Fitting a nanobody to an ANTAR domain-containing protein

How do you grip a surface where greasy side chains sit among acids, bases and exposed backbone? Covering nonpolar atoms is generally favorable, but a polar group that loses its water needs a new partner. That is the problem at this site on an ANTAR domain-containing protein, a patch built from helices and their adjoining loops.

The target sequence is: MDDRVTELGNLRSDNTHLHETMRSGAVVDHAIAVVVALGQLAPEQAEHILQELARHTGIKLRHVAQLLIEWTRTGRLCADLRTELDRQLAGHTKSPQVGV

The starting binder, a nanobody of 126 residues, is: EVQLVESGGGLVQPGGSLRLSCAASGRTSSIAAMAWYRQAPGKGRELVAGITSGGSTNYADSVKGRFTISRDNAKNTLYLQMNSLRPEDTAVYYCAAAFYYKSLEDLYDEDLWDYWGQGTLVTVSS

Here is the predicted structure of the unmutated complex.
């Protein structure tokens, strides 16, 4: 069997997986930038908010990211995400309250 | 948040018919797609049929011509009409909903779905 045919098959499979990983990561990075801008936050804080949006709504992280990105273009964001986003941003833009 | 509750499963003879319902409640107006999946004993979960908010449908080859997916937006209910049932259709049937998809082929991706119901058992036995 031609080693070139086997190598091409391996490269095609690896390339497809790499593209899917890079595309998903780029979408999440873009959404982090959106949250950074909205809340005037450090990227680490924005990433945490994005993860909390996914956790609290039950919507997958990549879908939350896509919806936020589309929101910047369309002005439409589902009520579940909008309510949670506003809550998270309010929590991060205030000094922590010292409780009892 | 969305809750999905399936009903309509049961025991039916081969060649019979059954209609499954999935009642959706909560914030359902933003659902982009819904689907029926099924899981036979000892097998993975597979797409049966899906429907988008725009009305486009996708069917697994094994059910094409026998099953019909539909959605009643006024009742927030997803239906699966199952005709000409076979023993191979025996499975737990799950309702699923997603808030985002790019293309109709995405409906085959089990990781697409944000919410799942608890399932309803369909048994086709002589």
């Amino acid at each position: 069997m031609d080693d070139r045919v086997t190598e091409l098959g391996n490269l095609r499979s690896d390339n497809t997986h790499l593209h899917e990983t890079m595309r998903s990561g780029a979408v999440v990075d873009h959404a982090i930038a959106v949250v950074v801008a909205l809340g005037q936050l450090a990227p680490e804080q924005a990433e945490h908010i994005l993860q909390e949006l996914a956790r609290h709504t039950g919507i997958k992280l990549r879908h939350v990211a896509q919806l936020l990105i589309e929101w910047t273009r369309t002005g439409r964001l589902c009520a579940d995400l909008r309510t949670e986003l506003d809550r998270q941003l309010a929590g991060h833009t205030k000094s922590p309250q010292v409780g009892v | 948040e969305v809750q999905l509750v399936e009903s309509g499963g049961g025991l039916v003879q081969p060649g019979g018919s059954l209609r499954l319902s999935c009642a959706a409640s909560g914030r359902t107006s933003s659902i982009a797609a819904m689907a029926w999946y099924r899981q036979a004993p000892g097998k993975g979960r597979e797409l049966v049929a899906g429907i988008t908010s725009g009305g486009s449908t996708n069917y697994a080859d094994s059910v094409k011509g026998r099953f019909t997916i539909s959605r009643d937006n006024a009742k927030n209910t997803l239906y699966l009409q199952m005709n000409s049932l076979r023993p191979e259709d025996t499975a737990v049937y799950y309702c699923a909903a997603a808030f985002y998809y790019k293309s109709l082929e995405d409906l085959y991706d089990e990781d697409l779905w944000d919410y799942w119901g608890q399932g309803t058992l369909v048994t086709v036995s002589s």

Every structure and every effect on binding described here is a computational prediction, not a measurement. Residues are numbered sequentially along each chain, not by an antibody scheme.

The nanobody meets the target mainly through its third binding loop, CDR3. Each design makes one substitution in the parent sequence, meaning the best binder so far, and only a predicted improvement is carried forward.

The binder's Asp109, in CDR3, forms a salt bridge with the target's Arg62. Does glutamine in place of Asp109 hurt or help binding? It is predicted to hurt. The design has no reliable placement on the target, so its contacts cannot be read, but a neutral amide presumably cannot replace the attraction between opposite charges.

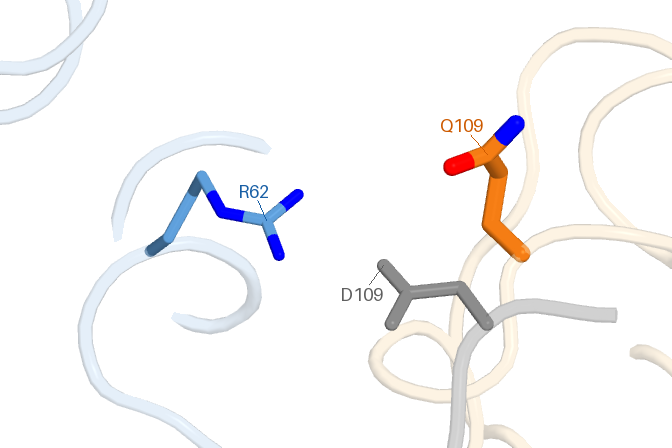
Glutamine in place of Asp109 near target Arg62, with the old side chain gray, the new one orange and target residues blue. Dashes in these pictures mark polar contacts in a single prediction; the discussion ignores those that don't recur across predictions.

Nearby in CDR3, Asp111 hydrogen-bonds through its own backbone to the same target arginine. Would tyrosine in place of Asp111 give you a better binder? No, a far worse one is predicted, and its position on the target becomes uncertain. Even where the backbone makes the bond, the side chain may matter, perhaps by shaping the loop or supplying charge.

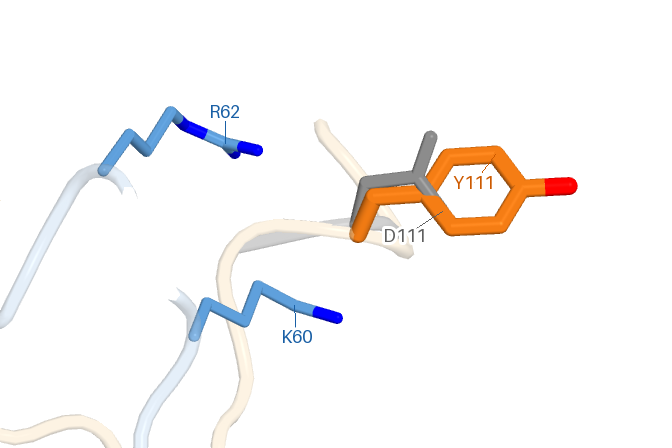
Tyrosine in place of Asp111, overlaid on the parent's pose, with target Lys60 and Arg62.

Lys102, in the binder's CDR3, lies close to another positive residue, the target's Arg23. Is the design with glutamate in place of Lys102 going to bind worse? No, it is predicted to bind better, and it becomes the parent sequence. The glutamate only grazes the target's Gln66, so the gain probably comes from relieving repulsion more than from any new contact.

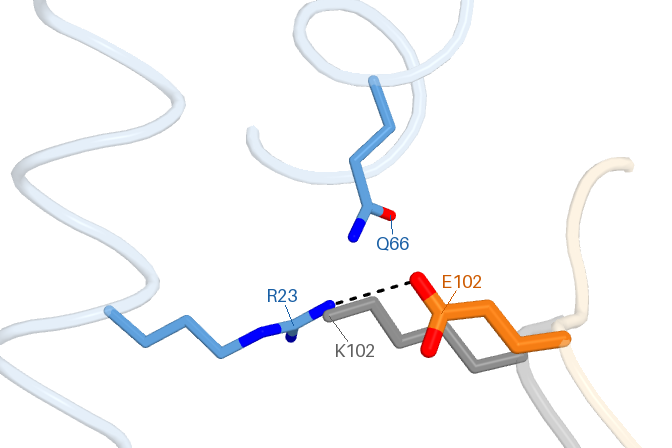
Glutamate in place of Lys102, with target Arg23 and Gln66.

Tyr100 of CDR3 lies along a target helix, against His63, Gln66, Leu67 and Glu70. What does histidine in place of Tyr100 do to affinity? It lowers the predicted affinity. Histidine still rests on His63 and Gln66 and hydrogen-bonds to Gln66 and Glu70, but it loses Leu67. Those polar bonds apparently do not repay the coverage of the larger ring.

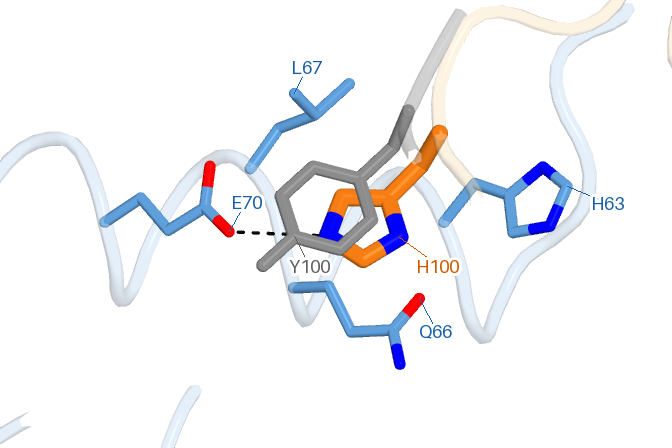
Histidine in place of Tyr100, with target His63, Gln66, Leu67 and Glu70.

At the end of CDR3, Tyr115 hydrogen-bonds to the backbone of the target's Thr57 and leans on its Gly58. Does phenylalanine in place of Tyr115 give better affinity than the parent sequence has? Yes, computed affinity improves, and the substitution is kept. The hydrogen bond goes with the hydroxyl, while the ring now covers the target's Ile59 as well as Gly58. This spot seems to value nonpolar contact more.

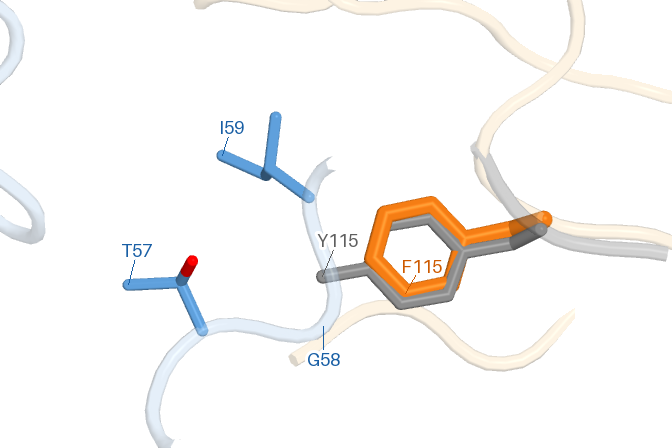
Phenylalanine in place of Tyr115, with target Thr57, Gly58 and Ile59.

With that ring settled against the target's Gly58 and Ile59, does serine in place of Phe115 help or hurt? It hurts predicted binding badly. Serine makes no lasting contact with the target, probably because it is too short and polar to cover that patch.

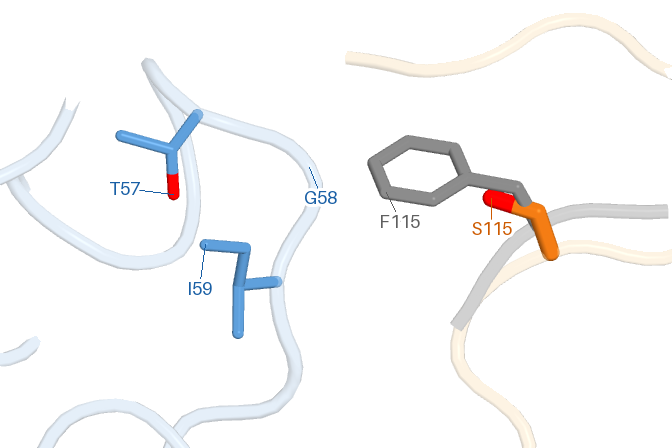
Serine in place of Phe115, with target Thr57, Gly58 and Ile59.

In the first binding loop, CDR1, Ser30 rests against the target's Cys78. Would ordering the design with glutamate in place of Ser30 get you a better binder? No, it is expected to be far worse, and no dependable bound arrangement emerges. A long acidic side chain may be unwelcome so near the target's Asp80.

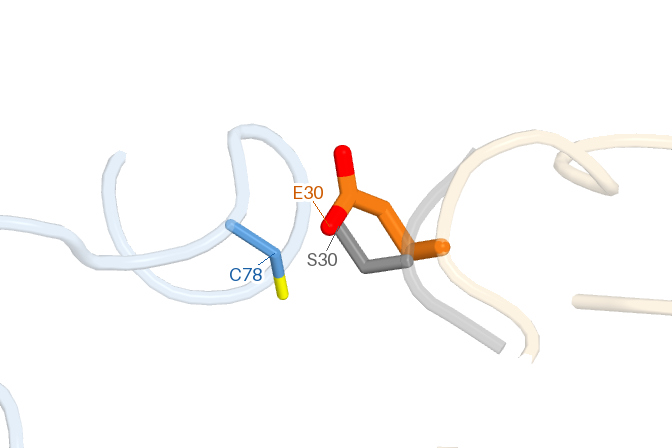
Glutamate in place of Ser30, with target Cys78.

The binder's Tyr100 still spans the target's His63, Gln66, Leu67 and Glu70. Will leucine in place of Tyr100 make binding worse? Yes, much worse in the prediction, which cannot place the binder with confidence. Taken with histidine, this suggests that neither a small ring nor a greasy branched chain can stand in for tyrosine's broad face and polar tip.

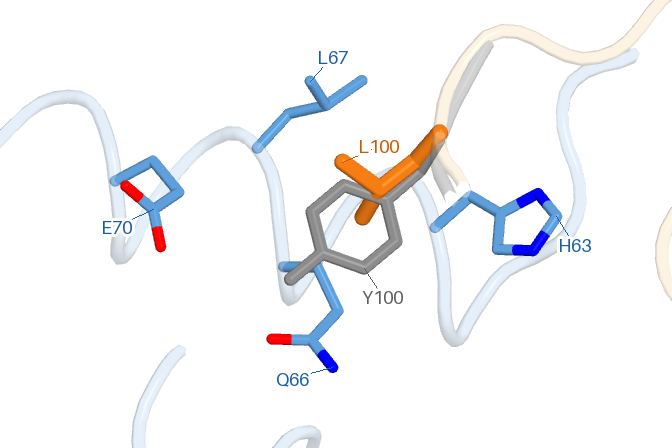
Leucine in place of Tyr100, overlaid on the parent's pose, with target His63, Gln66, Leu67 and Glu70.

Back in CDR1, Ser30 remains against the target's Cys78. How does glycine in place of Ser30 affect affinity? It raises the computed affinity, and this design becomes the parent sequence. Glycine only brushes Cys78, so the contacts do not explain the gain. Dropping the side chain may ease crowding or let the loop bend more comfortably.

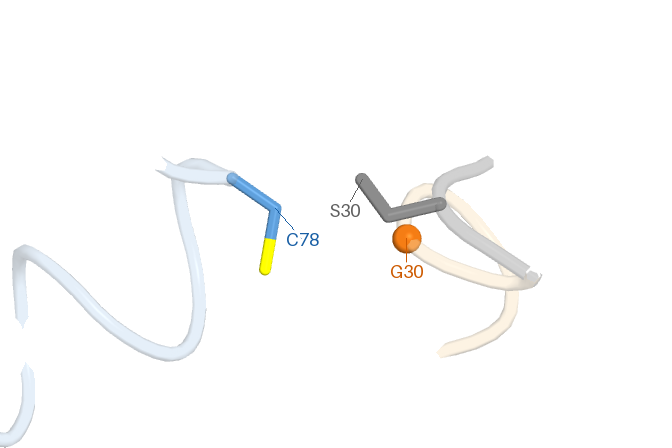
Glycine in place of Ser30, with target Cys78.

Leu112 of CDR3 now makes only glancing contact with the target's Lys60, Arg62 and His63. Does tyrosine in place of Leu112 improve on the affinity of the parent sequence? No, modelled affinity is poorer. Yet the tyrosine presses against His63 and hydrogen-bonds to it through the binder's backbone. These contacts leave the loss unexplained, though fitting the larger ring may cost something elsewhere.

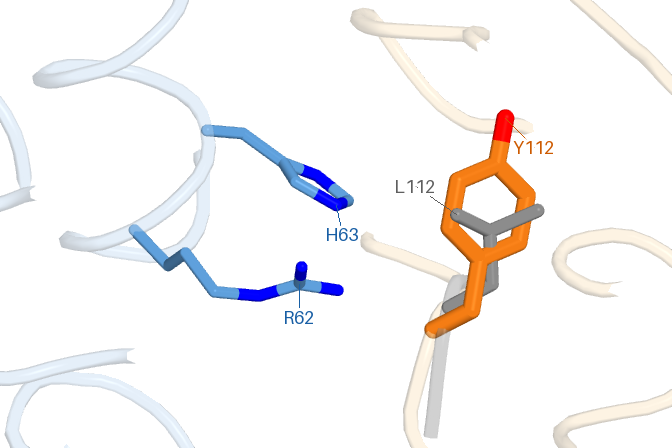
Tyrosine in place of Leu112, with the parent overlaid on the new pose beside target Arg62 and His63.

Ala33, in CDR1, has no consistent contact with the target. Does valine in place of Ala33 hurt or help? Neither, by the prediction, so alanine stays. Valine does not engage the target either, which is probably why its extra bulk matters little.

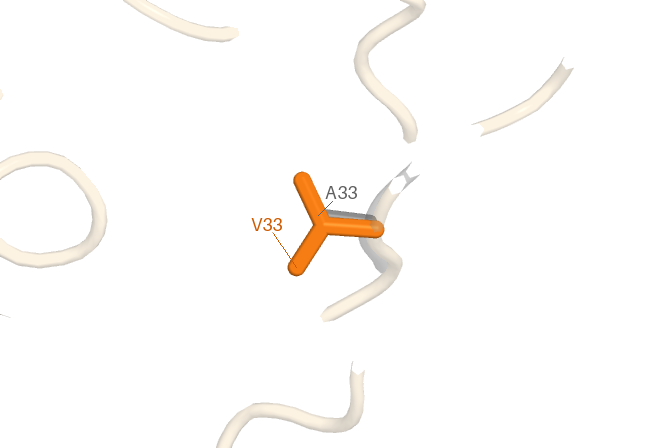
Valine in place of Ala33, with no target residue close enough to draw.

Consider again the binder's Asp111, whose backbone bonds to the target's Arg62. Would serine in place of Asp111 give you a better binder than you have now? No, the predicted binder is far worse. It shifts on the target, and serine only skims Lys60 and Arg62 there. Since a small residue also fares badly, bulk alone is unlikely to explain the tyrosine result at this position.

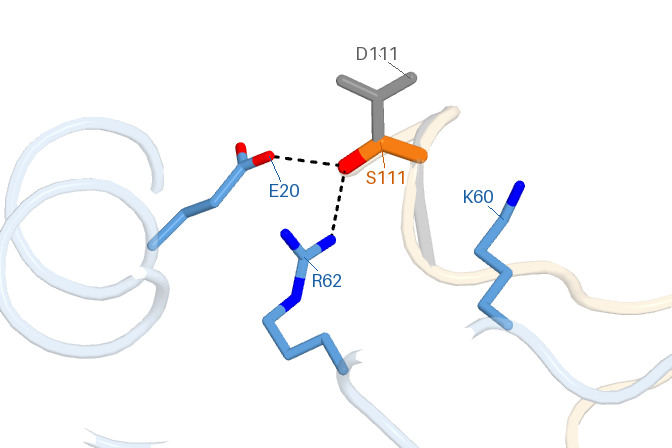
Serine in place of Asp111, with the parent overlaid on the new pose beside target Glu20, Lys60 and Arg62.

The binder's Gly30 lightly touches the target's Cys78. Is the design with aspartate in place of Gly30 going to bind worse? Yes, weaker binding is predicted. Aspartate does sit against Cys78 and hydrogen-bond to the backbone of the target's Ala79. As with glutamate, however, negative charge near the target's Asp80 may be costly, and glycine's flexibility is lost too.

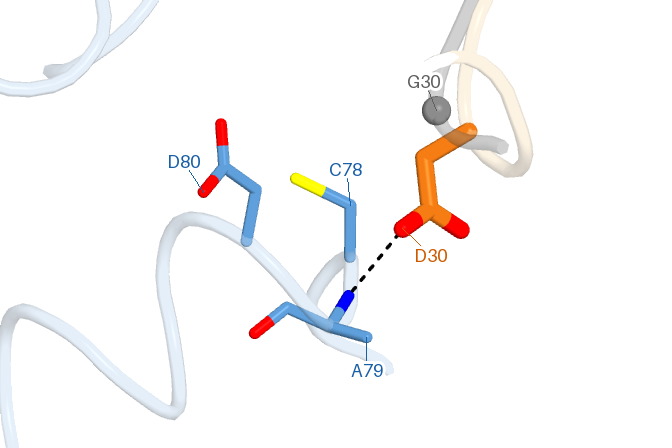
Aspartate in place of Gly30, with target Cys78, Ala79 and Asp80.

Gly54, in the binder's CDR2, makes no sustained contact with the target. What does aspartate in place of Gly54 do to affinity? It leaves predicted affinity about unchanged, and the substitution is not kept. The aspartate also stays clear of the target. Elsewhere, the binder's Arg27 gains a hydrogen bond to the backbone of the target's His56, with no evident net benefit.

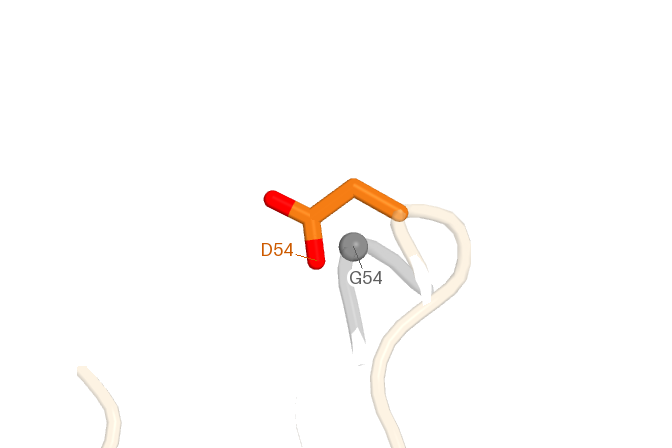
Aspartate in place of Gly54, with no target residue close enough to draw.

Asparagine in place of Asp111 keeps nearly the same shape where the binder's backbone meets the target's Arg62. Does it give better affinity than the parent sequence? No, computed affinity is far poorer, with no trustworthy placement on the target. Tyrosine, serine and asparagine all remove the carboxylate, which points to that group as the important feature. It may complement the target's Lys60 and Arg62 or hold the binder's loop in shape.

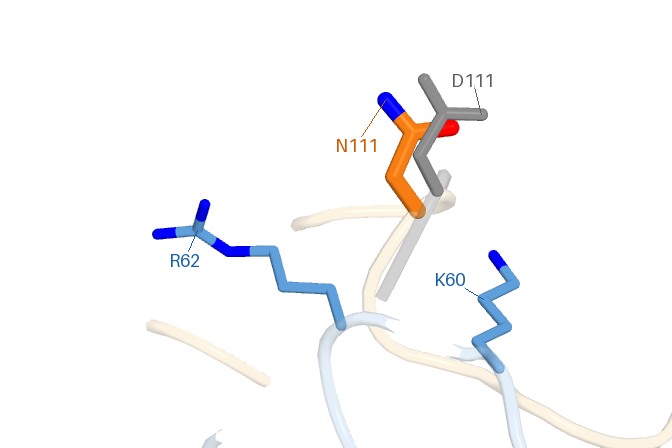
Asparagine in place of Asp111, with target Lys60 and Arg62.

Asp114 of CDR3 sits against the target's Ile59 and hydrogen-bonds to its His63 and the backbone of its Lys60. Does leucine in place of Asp114 help or hurt? It is predicted to hurt greatly, and the bound arrangement becomes uncertain. Leucine branches like aspartate, but its side chain cannot hydrogen-bond, so it would probably leave those polar groups without a partner.

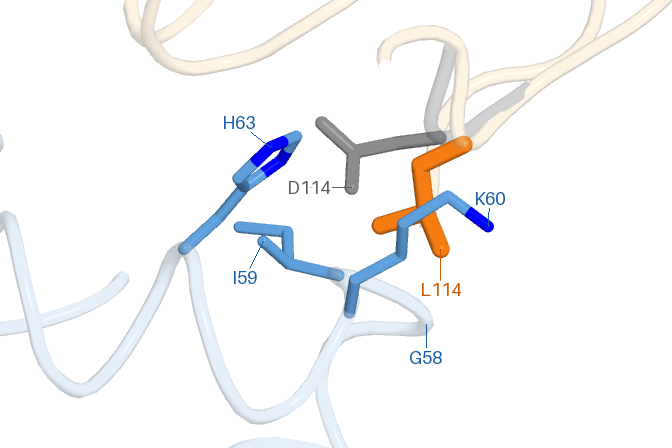
Leucine in place of Asp114, overlaid on the parent's pose, with target Gly58, Ile59, Lys60 and His63.

Phe99 of CDR3 also rests on the target's Ile59. Would choosing methionine in place of Phe99 get you a better binder? No, a far worse one is expected. Methionine still lies against Ile59, so the contacts alone do not account for the drop. A rigid, flat ring may fill the space or brace the loop as a flexible chain cannot.

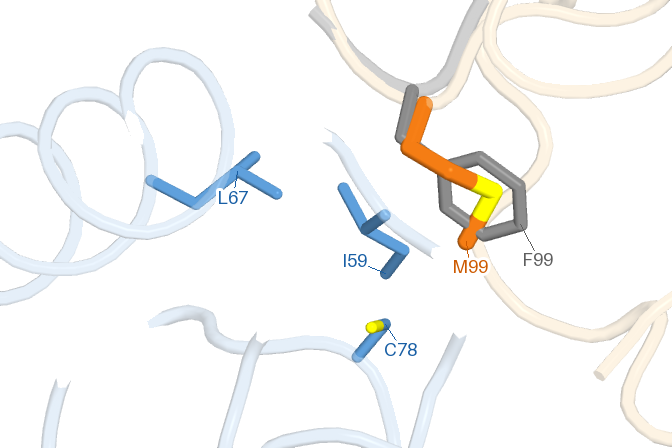
Methionine in place of Phe99, with target Ile59, Leu67 and Cys78.

The binder's Phe115 covers the target's Gly58 and Ile59. Will the design with valine in place of Phe115 bind worse? Yes, its modelled binding is weaker. Like serine, valine keeps no regular contact with the target, although the penalty is milder. Being nonpolar seems insufficient without the reach of the ring.

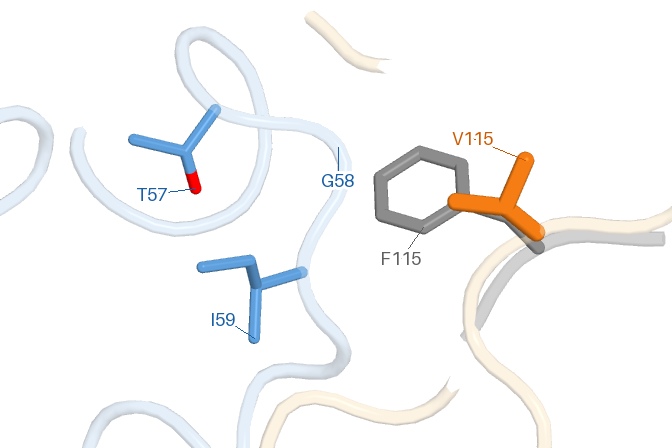
Valine in place of Phe115, with target Thr57, Gly58 and Ile59.

The binder's Asp114 still touches the target's Ile59 and bonds to its His63 and Lys60 backbone. What does serine in place of Asp114 do to affinity? It lowers predicted affinity sharply, leaving no convincing placement. Serine can hydrogen-bond but is shorter and uncharged. Together with leucine, it suggests that this position depends on the carboxylate's geometry and charge.

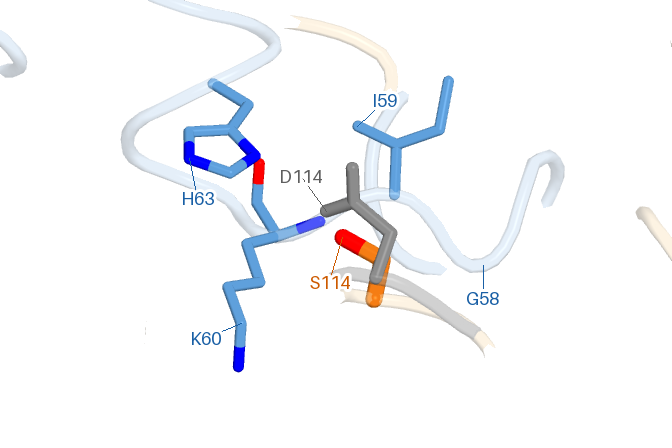
Serine in place of Asp114, overlaid on the parent's pose, with target Gly58, Ile59, Lys60 and His63.

The best design overall carries glycine in place of Ser30, glutamate in place of Lys102 and phenylalanine in place of Tyr115. It is predicted to bind far better than the starting nanobody, and its interface is modelled with confidence.

Its sequence is: EVQLVESGGGLVQPGGSLRLSCAASGRTSGIAAMAWYRQAPGKGRELVAGITSGGSTNYADSVKGRFTISRDNAKNTLYLQMNSLRPEDTAVYYCAAAFYYESLEDLYDEDLWDFWGQGTLVTVSS

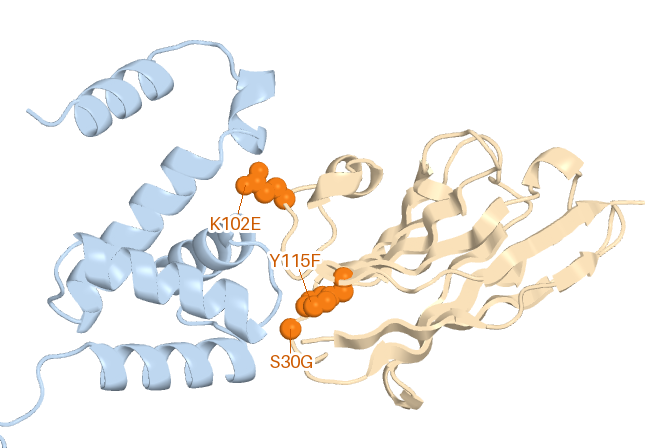
The whole final complex, with the target pale blue, the binder pale orange and the side chains that differ from the start as orange spheres.

What, then, does this target want from a binder? The predictions favor a CDR3 that combines aromatic rings with well-placed acids. The binder's Phe99 and Phe115 cover the target's Ile59, with Phe115 extending over Gly58, while the binder's Tyr100 lies across the target's His63, Gln66 and Leu67. Aspartate is favored at binder position 114, facing the target's His63 and Lys60 backbone, and at 111 and 109, near its Arg62. At the binder's margins, the predictions prefer glutamate to lysine at 102, leucine to tyrosine at 112, and glycine at 30, while the substitutions tried at 33 and 54 make little difference.

They weigh against shrinking or removing the rings, neutralizing the aspartates, or putting an acid at binder position 30. They also caution against judging a substitution by its new hydrogen bonds, since several designs gain such bonds and still lose predicted affinity.